Researcher: The target is a DUF4332 domain-containing protein from Candidatus Bathyarchaeota.

Target sequence: MEGIGPAYGSKLRYSGVRIIDDLLRAGSTRRKRRVLANKIDVAPATLLKWVYRADFFRIKGIGTQYSSLLEEAGVNTVADLSRRNAKNLHASLKAINMKKNLVRRIPPYRTIQRWIRSANNLTRIVEY

Starting nanobody, numbered sequentially along the chain: EVQLVESGGGLVQAGGSLRLSCVASGIIISENIMAWYRQPPGNERDWVATIMGSVTFYADSVKGRFTVSRDNAKNTLYLQMNSLEPEDTATYYCWDFMTGIWGQGTLVTVSS

Co-folded model of the target and the binder:
Amino acid sequence: MEGIGPAYGSKLRYSGVRIIDDLLRAGSTRRKRRVLANKIDVAPATLLKWVYRADFFRIKGIGTQYSSLLEEAGVNTVADLSRRNAKNLHASLKAINMKKNLVRRIPPYRTIQRWIRSANNLTRIVEY
Amino acid sequence: EVQLVESGGGLVQAGGSLRLSCVASGIIISENIMAWYRQPPGNERDWVATIMGSVTFYADSVKGRFTVSRDNAKNTLYLQMNSLEPEDTATYYCWDFMTGIWGQGTLVTVSS
């Protein structure tokens, strides 16, 4: 397996680029995930969480905190996000964050619109 | 809250060894992809090593000299650094893929 590590010269977020690419390539299908999970001795559910997170990171502005917030709203995949209504999702994220304080500031409505548009335009890599 | 705290840095002569520790709280390291990076003075952060489940990966510049490992019971990530060279002088950071959180860093200075 090729090395898993971030691209040279990146800041905090961008330094995960190589890990993202390796996970998306090696974990794109259920069969590939089963093989990889066995090889690296992790639970298949854990590997799937890593793959979902890597897929979310393809959308500009979605980092770890916002990924966690989306997961709490039942948005687990890029495909899920692409099908959401921006107004309803914004309200859901606001309500969840008021309860759980997962992020300092929820994403603005216009940011959620951009995310949904990006999710619709992305090439589908991960098969669920 | 997720927190990563590095320790074990210091001044060491070339050829020497150090072991760095990264104590994690708020995450379970065995369920995460963890990595070590280093930032030489005046330079950007460079990838050093990654641990993913039972497998490890290393930058070419450290292969054979550095070993990443973890102690799941202590929720601690380690970097064993042997045969240190002046070029290894840097602030060393641990990093968690799932949260994107960095530790505050621990300084390693390797003198001639």

Modeller: Every structure and every effect on binding here is a computed prediction, not a measurement.

Researcher: Binder S54 in CDR2 hydrogen-bonds to the backbone of target I40, including a backbone-to-backbone bond, and binder F57 packs against target I4. Which way does binding move with S54Y plus F57H?

Modeller: Downward, in the prediction. The variant has no reliable placement on the target. Tyrosine may crowd the close backbone pairing, or histidine may suit I4 poorly, but the two mutations can't be separated here.

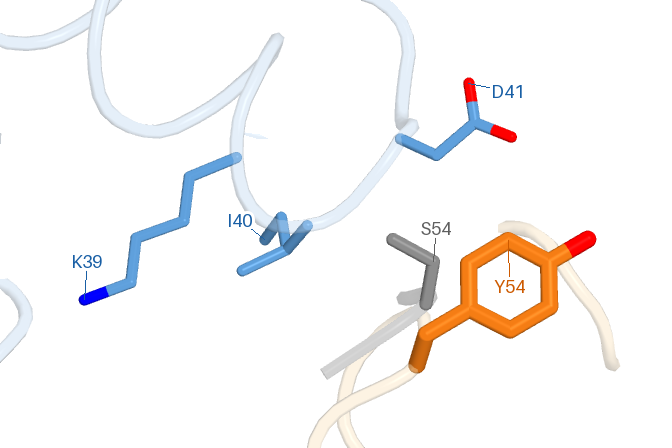
S54Y near target K39, I40 and D41, with the old side chain gray, the new one orange and target residues blue. These views use one predicted model apiece and draw its polar contacts as dashes; the text goes by what most predictions agree on, which may be fewer bonds.

Researcher: Does S54T alone, at that same link to target I40, improve or worsen binding?

Modeller: It is predicted to worsen it greatly, and the docking becomes uncertain. Threonine keeps the hydroxyl but adds a methyl beside the backbone, which may disturb the loop shape needed to pair with I40.

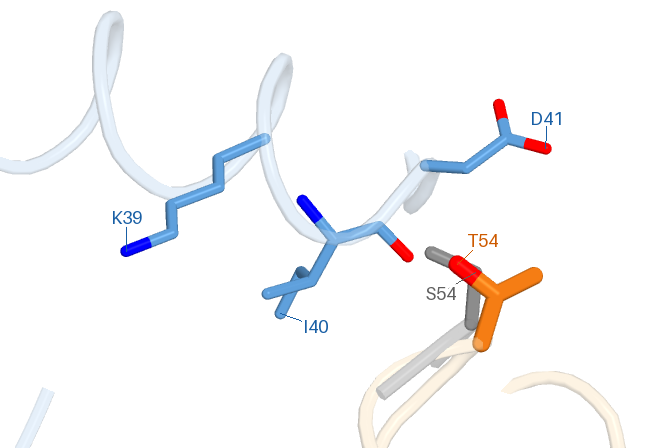
S54T laid onto the parent's pose, near target K39, I40 and D41.

Researcher: F57I alone changes the binder ring that rests on target I4. Should this variant bind worse than the parent?

Modeller: Yes, far worse by prediction, with no dependable binding geometry. Isoleucine is still hydrophobic, so its branched shape may be the difficulty, either against the target or within CDR2.

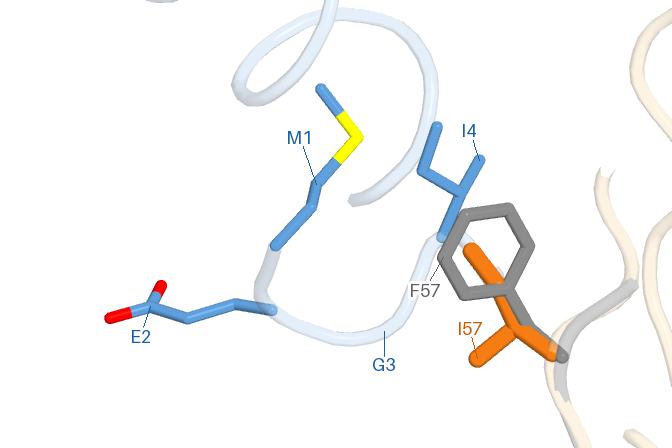
F57I laid onto the parent's pose, near target M1, E2, G3 and I4.

Researcher: S54H puts a ring in place of the serine bonded to target I40. Would you tag it better, worse or tie?

Modeller: Worse, as computed, and again the binder finds no settled position. Tyrosine, threonine and histidine are all larger than serine, which suggests there is little room at this position.

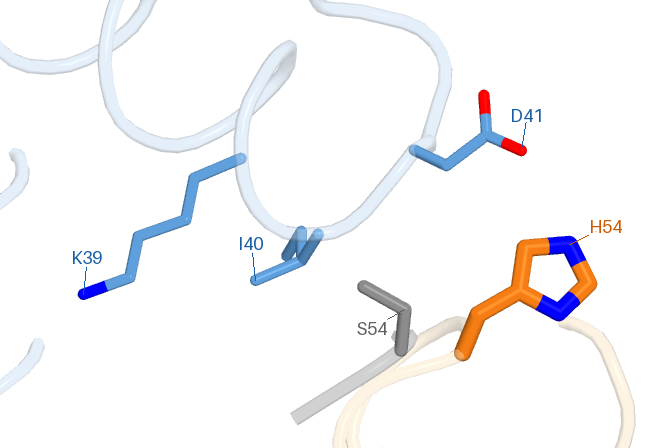
S54H beside target K39, I40 and D41.

Researcher: Binder T50 in CDR2 has no consistent target contact, while S54 holds the backbone of target I40. How does T50V with S54T compare with the parent?

Modeller: It probably underperforms by a wide margin, and its placement is unreliable. S54T alone already causes a large predicted loss, so we learn only that T50V doesn't rescue it.

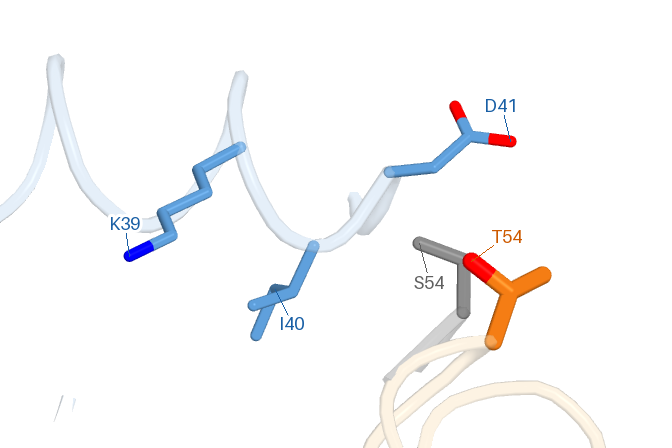
S54T from the T50V/S54T variant, laid onto the parent's pose near target K39, I40 and D41.

Researcher: Binder V55 in CDR2 packs against target I40. Where does V55A take binding?

Modeller: Upward, according to the prediction, so this variant becomes the parent. Alanine only grazes I40, and the binder shifts on the target. Removing valine's branches may let the loop settle more comfortably, even with less direct packing.

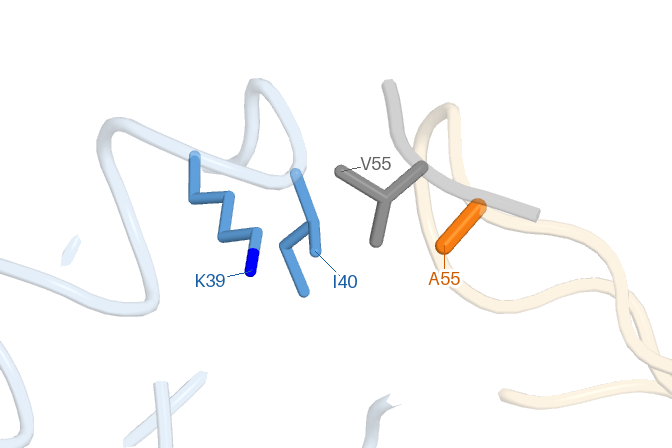
V55A beside target K39 and I40.

Researcher: In this parent, binder E31 in CDR1 bonds through its backbone to target W50, and binder F57 no longer has a steady partner. Do E31T and F57I together help or hurt?

Modeller: They are predicted to hurt badly. T31 keeps the backbone bond and I57 makes no lasting contact, but binder M52 loses its packing on target I40. F57I was also unfavorable alone, so it may be distorting CDR2, though E31T could contribute.

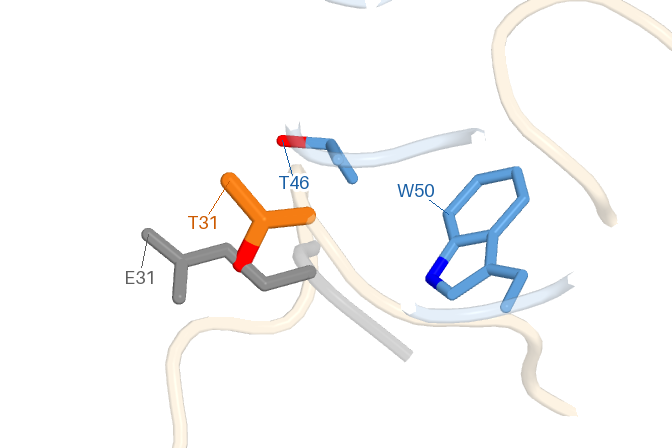
E31T near target T46 and W50.

Researcher: In CDR3, binder T99 makes a backbone hydrogen bond to target T64, which binder G100 just brushes. Should T99N with G100Y bind worse than the parent?

Modeller: No, it should bind about the same, and the parent stays. N99 loses the bond, while Y100 hydrogen-bonds to the backbone of target S15 and packs against target S15 and F57. Binder I33, A55 and W95 gain packing on target L23, I40 and I19 respectively, and binder M98 leaves target K49. The gains and losses may cancel.

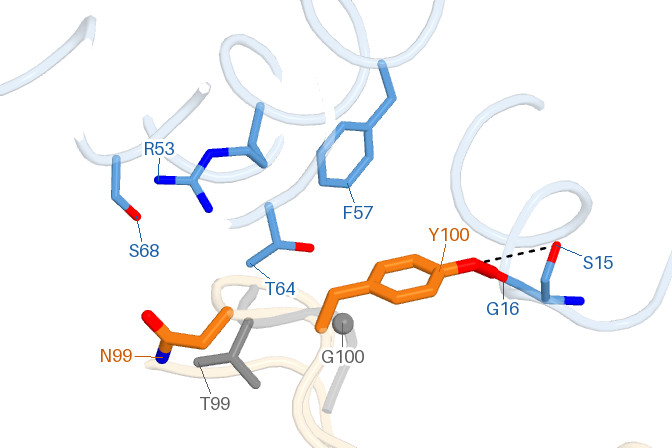
T99N and G100Y among target S15, G16, R53, F57, T64 and S68.

Researcher: Take E31Y with G100E, changing the binder residue whose backbone bonds to target W50 and the glycine skimming target T64. Better, worse or tie?

Modeller: Much worse, as modelled. Y31 keeps its backbone bond, and E100 packs against target F57 and hydrogen-bonds to T64. Binder W95 also gains target I19, and the backbone of binder M98 bonds to T64. These contacts don't explain the loss. Both variants that replace E31 fare badly, but neither isolates that mutation.

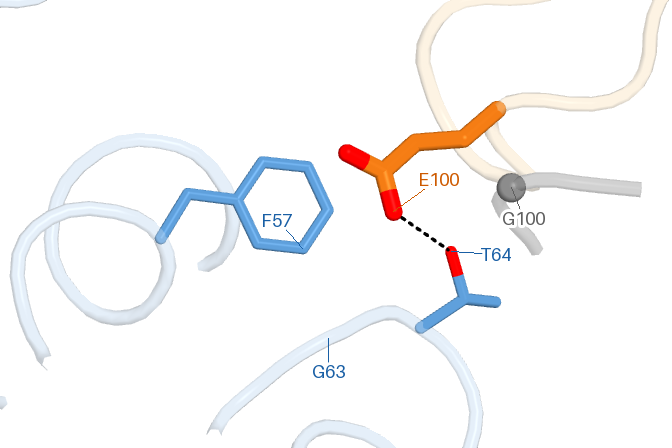
G100E near target F57, G63 and T64.

Researcher: Binder F97 in CDR3 lies against target I20, L23, W50, R53, A54 and F57, and the backbone of binder T99 bonds to target T64. How do you rate F97W with T99S?

Modeller: It probably outperforms the parent, and both mutations carry forward. W97 touches target I19 instead of I20 and keeps the other partners. S99 preserves the backbone bond, while binder M98 loses target K49. The larger ring may fill this mostly hydrophobic site better, although serine could share the credit.

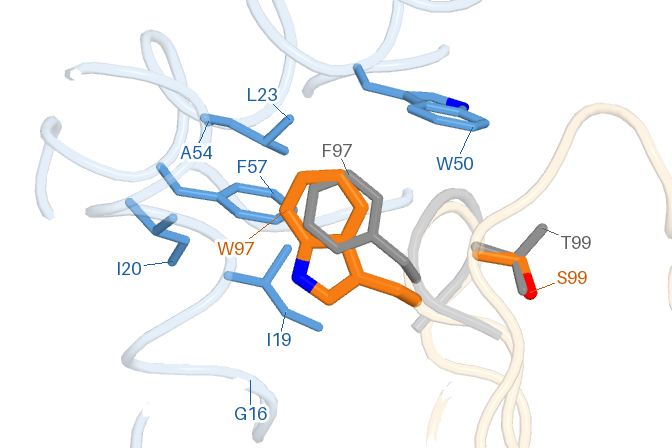
F97W and T99S, with target G16, I19, I20, L23, W50, A54 and F57.

Researcher: Binder N32 in CDR1 lightly touches target W50, and W97 now occupies that hydrophobic site. Which direction does binding go with N32S and W97M?

Modeller: The prediction moves downward. S32 remains a marginal contact, and M97 only skims target W50, F57 and T64. Target I19 loses binder I33 but picks up binder T50 and F57. A slim, flexible methionine probably can't replace the broad ring, though N32S isn't tested separately.

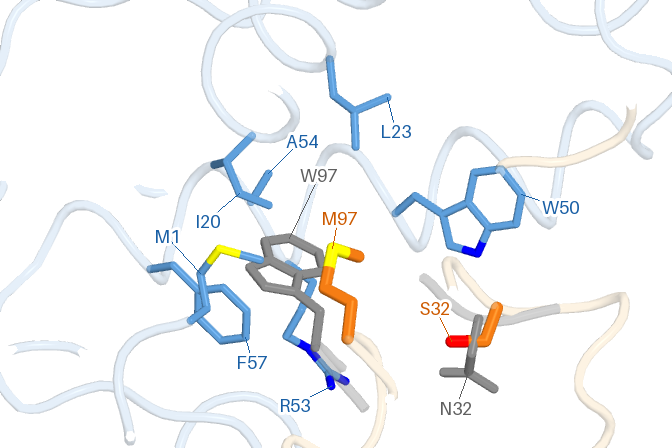
W97M and N32S, with target M1, I20, L23, W50, R53, A54 and F57.

Researcher: Binder T50 now just reaches target I19, and binder F57 has no stable contact. Does T50I with F57N improve or worsen binding?

Modeller: Neither; it looks neutral in the prediction, so the parent is unchanged. I50 packs against I19, and N57 brushes target I4 and G5. An aromatic residue at binder position 57 therefore seems dispensable in this setting, unless the added packing is masking a cost.

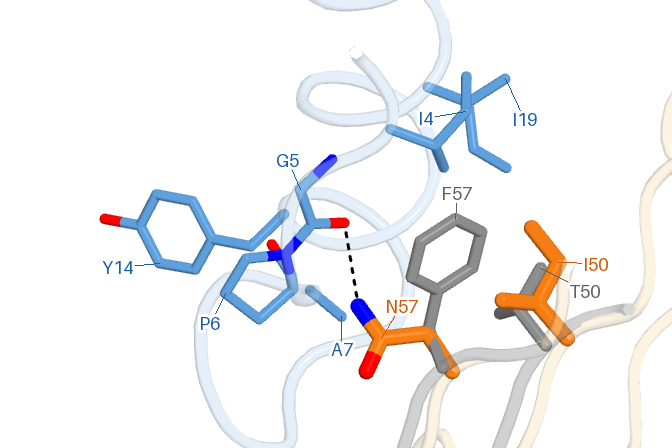
T50I and F57N near target I4, G5, P6, A7, Y14 and I19.

Researcher: Binder S99 bonds to target T64 through its backbone. Would you expect S99F to bind worse than the parent?

Modeller: Yes, much worse, and the predicted complex loses any well-defined arrangement. A backbone bond still needs a side chain that fits, and a phenyl ring may be too bulky for CDR3 to approach T64 here.

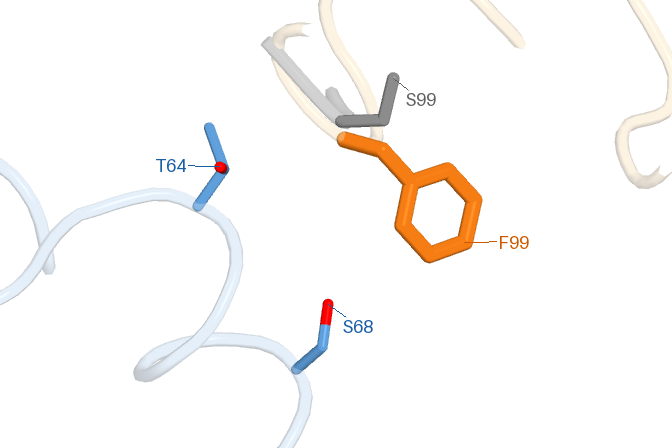
S99F laid onto the parent's pose, near target T64 and S68.

Researcher: M52I changes the CDR2 methionine lying against target I40 and W50, and S99G trims the binder residue bonded to target T64. What tag does the pair get?

Modeller: Worse, by prediction. G99 keeps the bond, and I52 retains W50 but trades I40 for target I4 and Y14. Binder F57 regains target I4, while binder framework residue W47 loses target S15. Isoleucine may lack the reach to bridge I40 and W50, or glycine may loosen CDR3.

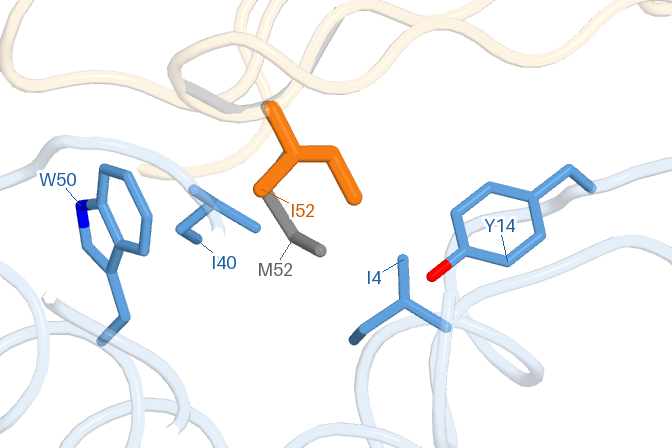
M52I among target I4, Y14, I40 and W50.

Researcher: Binder I33 in CDR1 packs against target I19 and W50. How does I33L measure up to the parent?

Modeller: It probably falls far short. L33 keeps W50 but loses I19, and the backbone bond from binder E31 to W50 disappears, although binder M98 regains target K49. The two side chains are isomers, so isoleucine's shape seems to matter, both for reaching I19 and for positioning CDR1.

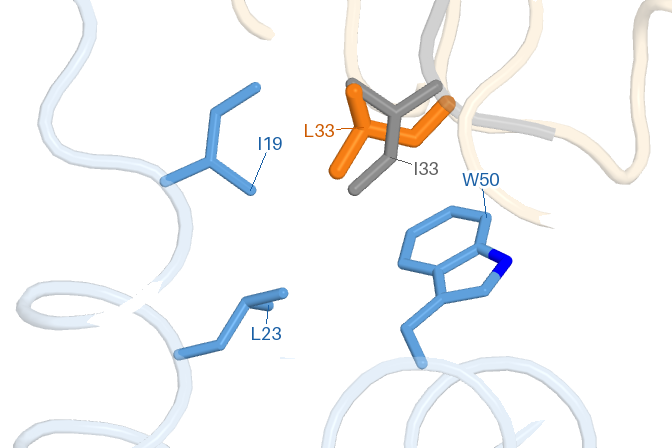
I33L beside target I19, L23 and W50.

Researcher: Also in CDR1, binder I29 has no regular target contact and N32 grazes target W50. Which way does binding shift with I29V and N32R?

Modeller: Upward, as computed, and this variant becomes the parent. V29 still has no steady partner and R32 only brushes W50, so the contacts explain neither the gain nor which mutation supplies it.

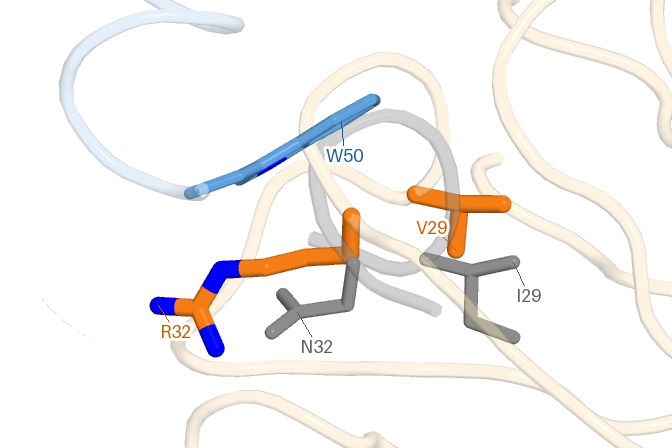
I29V and N32R, with target W50.

Researcher: Binder A55 makes only glancing contact with target I40. Does restoring valine with A55V improve or worsen binding?

Modeller: It worsens predicted binding, so alanine stays. Valine packs against I40 again, but binder S54 loses its own packing there. This agrees with V55A and suggests that the larger side chain keeps its neighbor from seating closely.

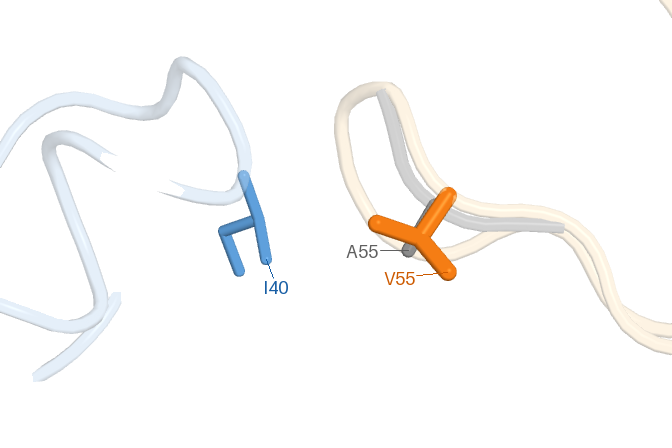
A55V beside target I40.

Researcher: Which design is best overall?

Modeller: The one carrying I29V, N32R, V55A, F97W and T99S. It is predicted to bind far better than the start, with a confidently modelled interface.

Its sequence: EVQLVESGGGLVQAGGSLRLSCVASGIIVSERIMAWYRQPPGNERDWVATIMGSATFYADSVKGRFTVSRDNAKNTLYLQMNSLEPEDTATYYCWDWMSGIWGQGTLVTVSS

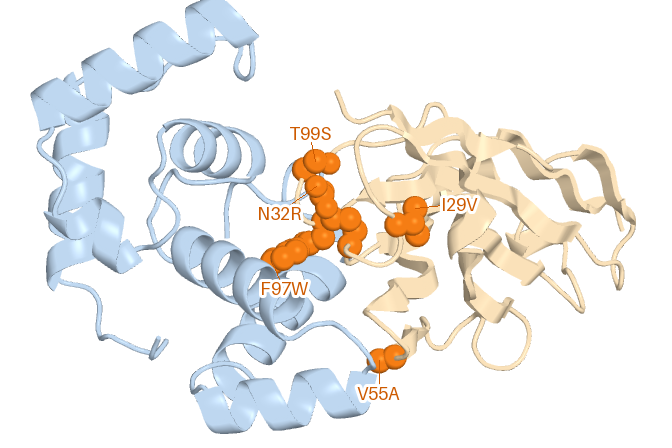
The final complex, with the target pale blue, the binder pale orange and side chains that differ from the start as orange spheres.

Researcher: What does this target want from a binder?

Modeller: The predictions favor a large aromatic residue at binder position 97, against the helical surface formed by target I19, L23, W50, R53, A54 and F57. Around target W50, they favor isoleucine at binder 33, which also reaches I19, and keeping M52, which also reaches I40. Binder M98 packs against target K49, W50 and R53, and framework W47 rests on target S15, though neither is varied here.

Backbone hydrogen bonds join binder E31 to target W50, S54 to I40, M98 to R53 and S99 to T64. The predictions favor small side chains near the I40 and T64 links: serine at 54, alanine at 55, and serine or threonine at 99. V29 and R32 are favored as a pair, for unclear reasons.

They argue against enlarging binder 54, or placing leucine at 33, valine at 55, isoleucine at 57 or phenylalanine at 99, and less conclusively against replacing E31. Fit appears to count for more than added contacts, since several variants gain them without any predicted benefit.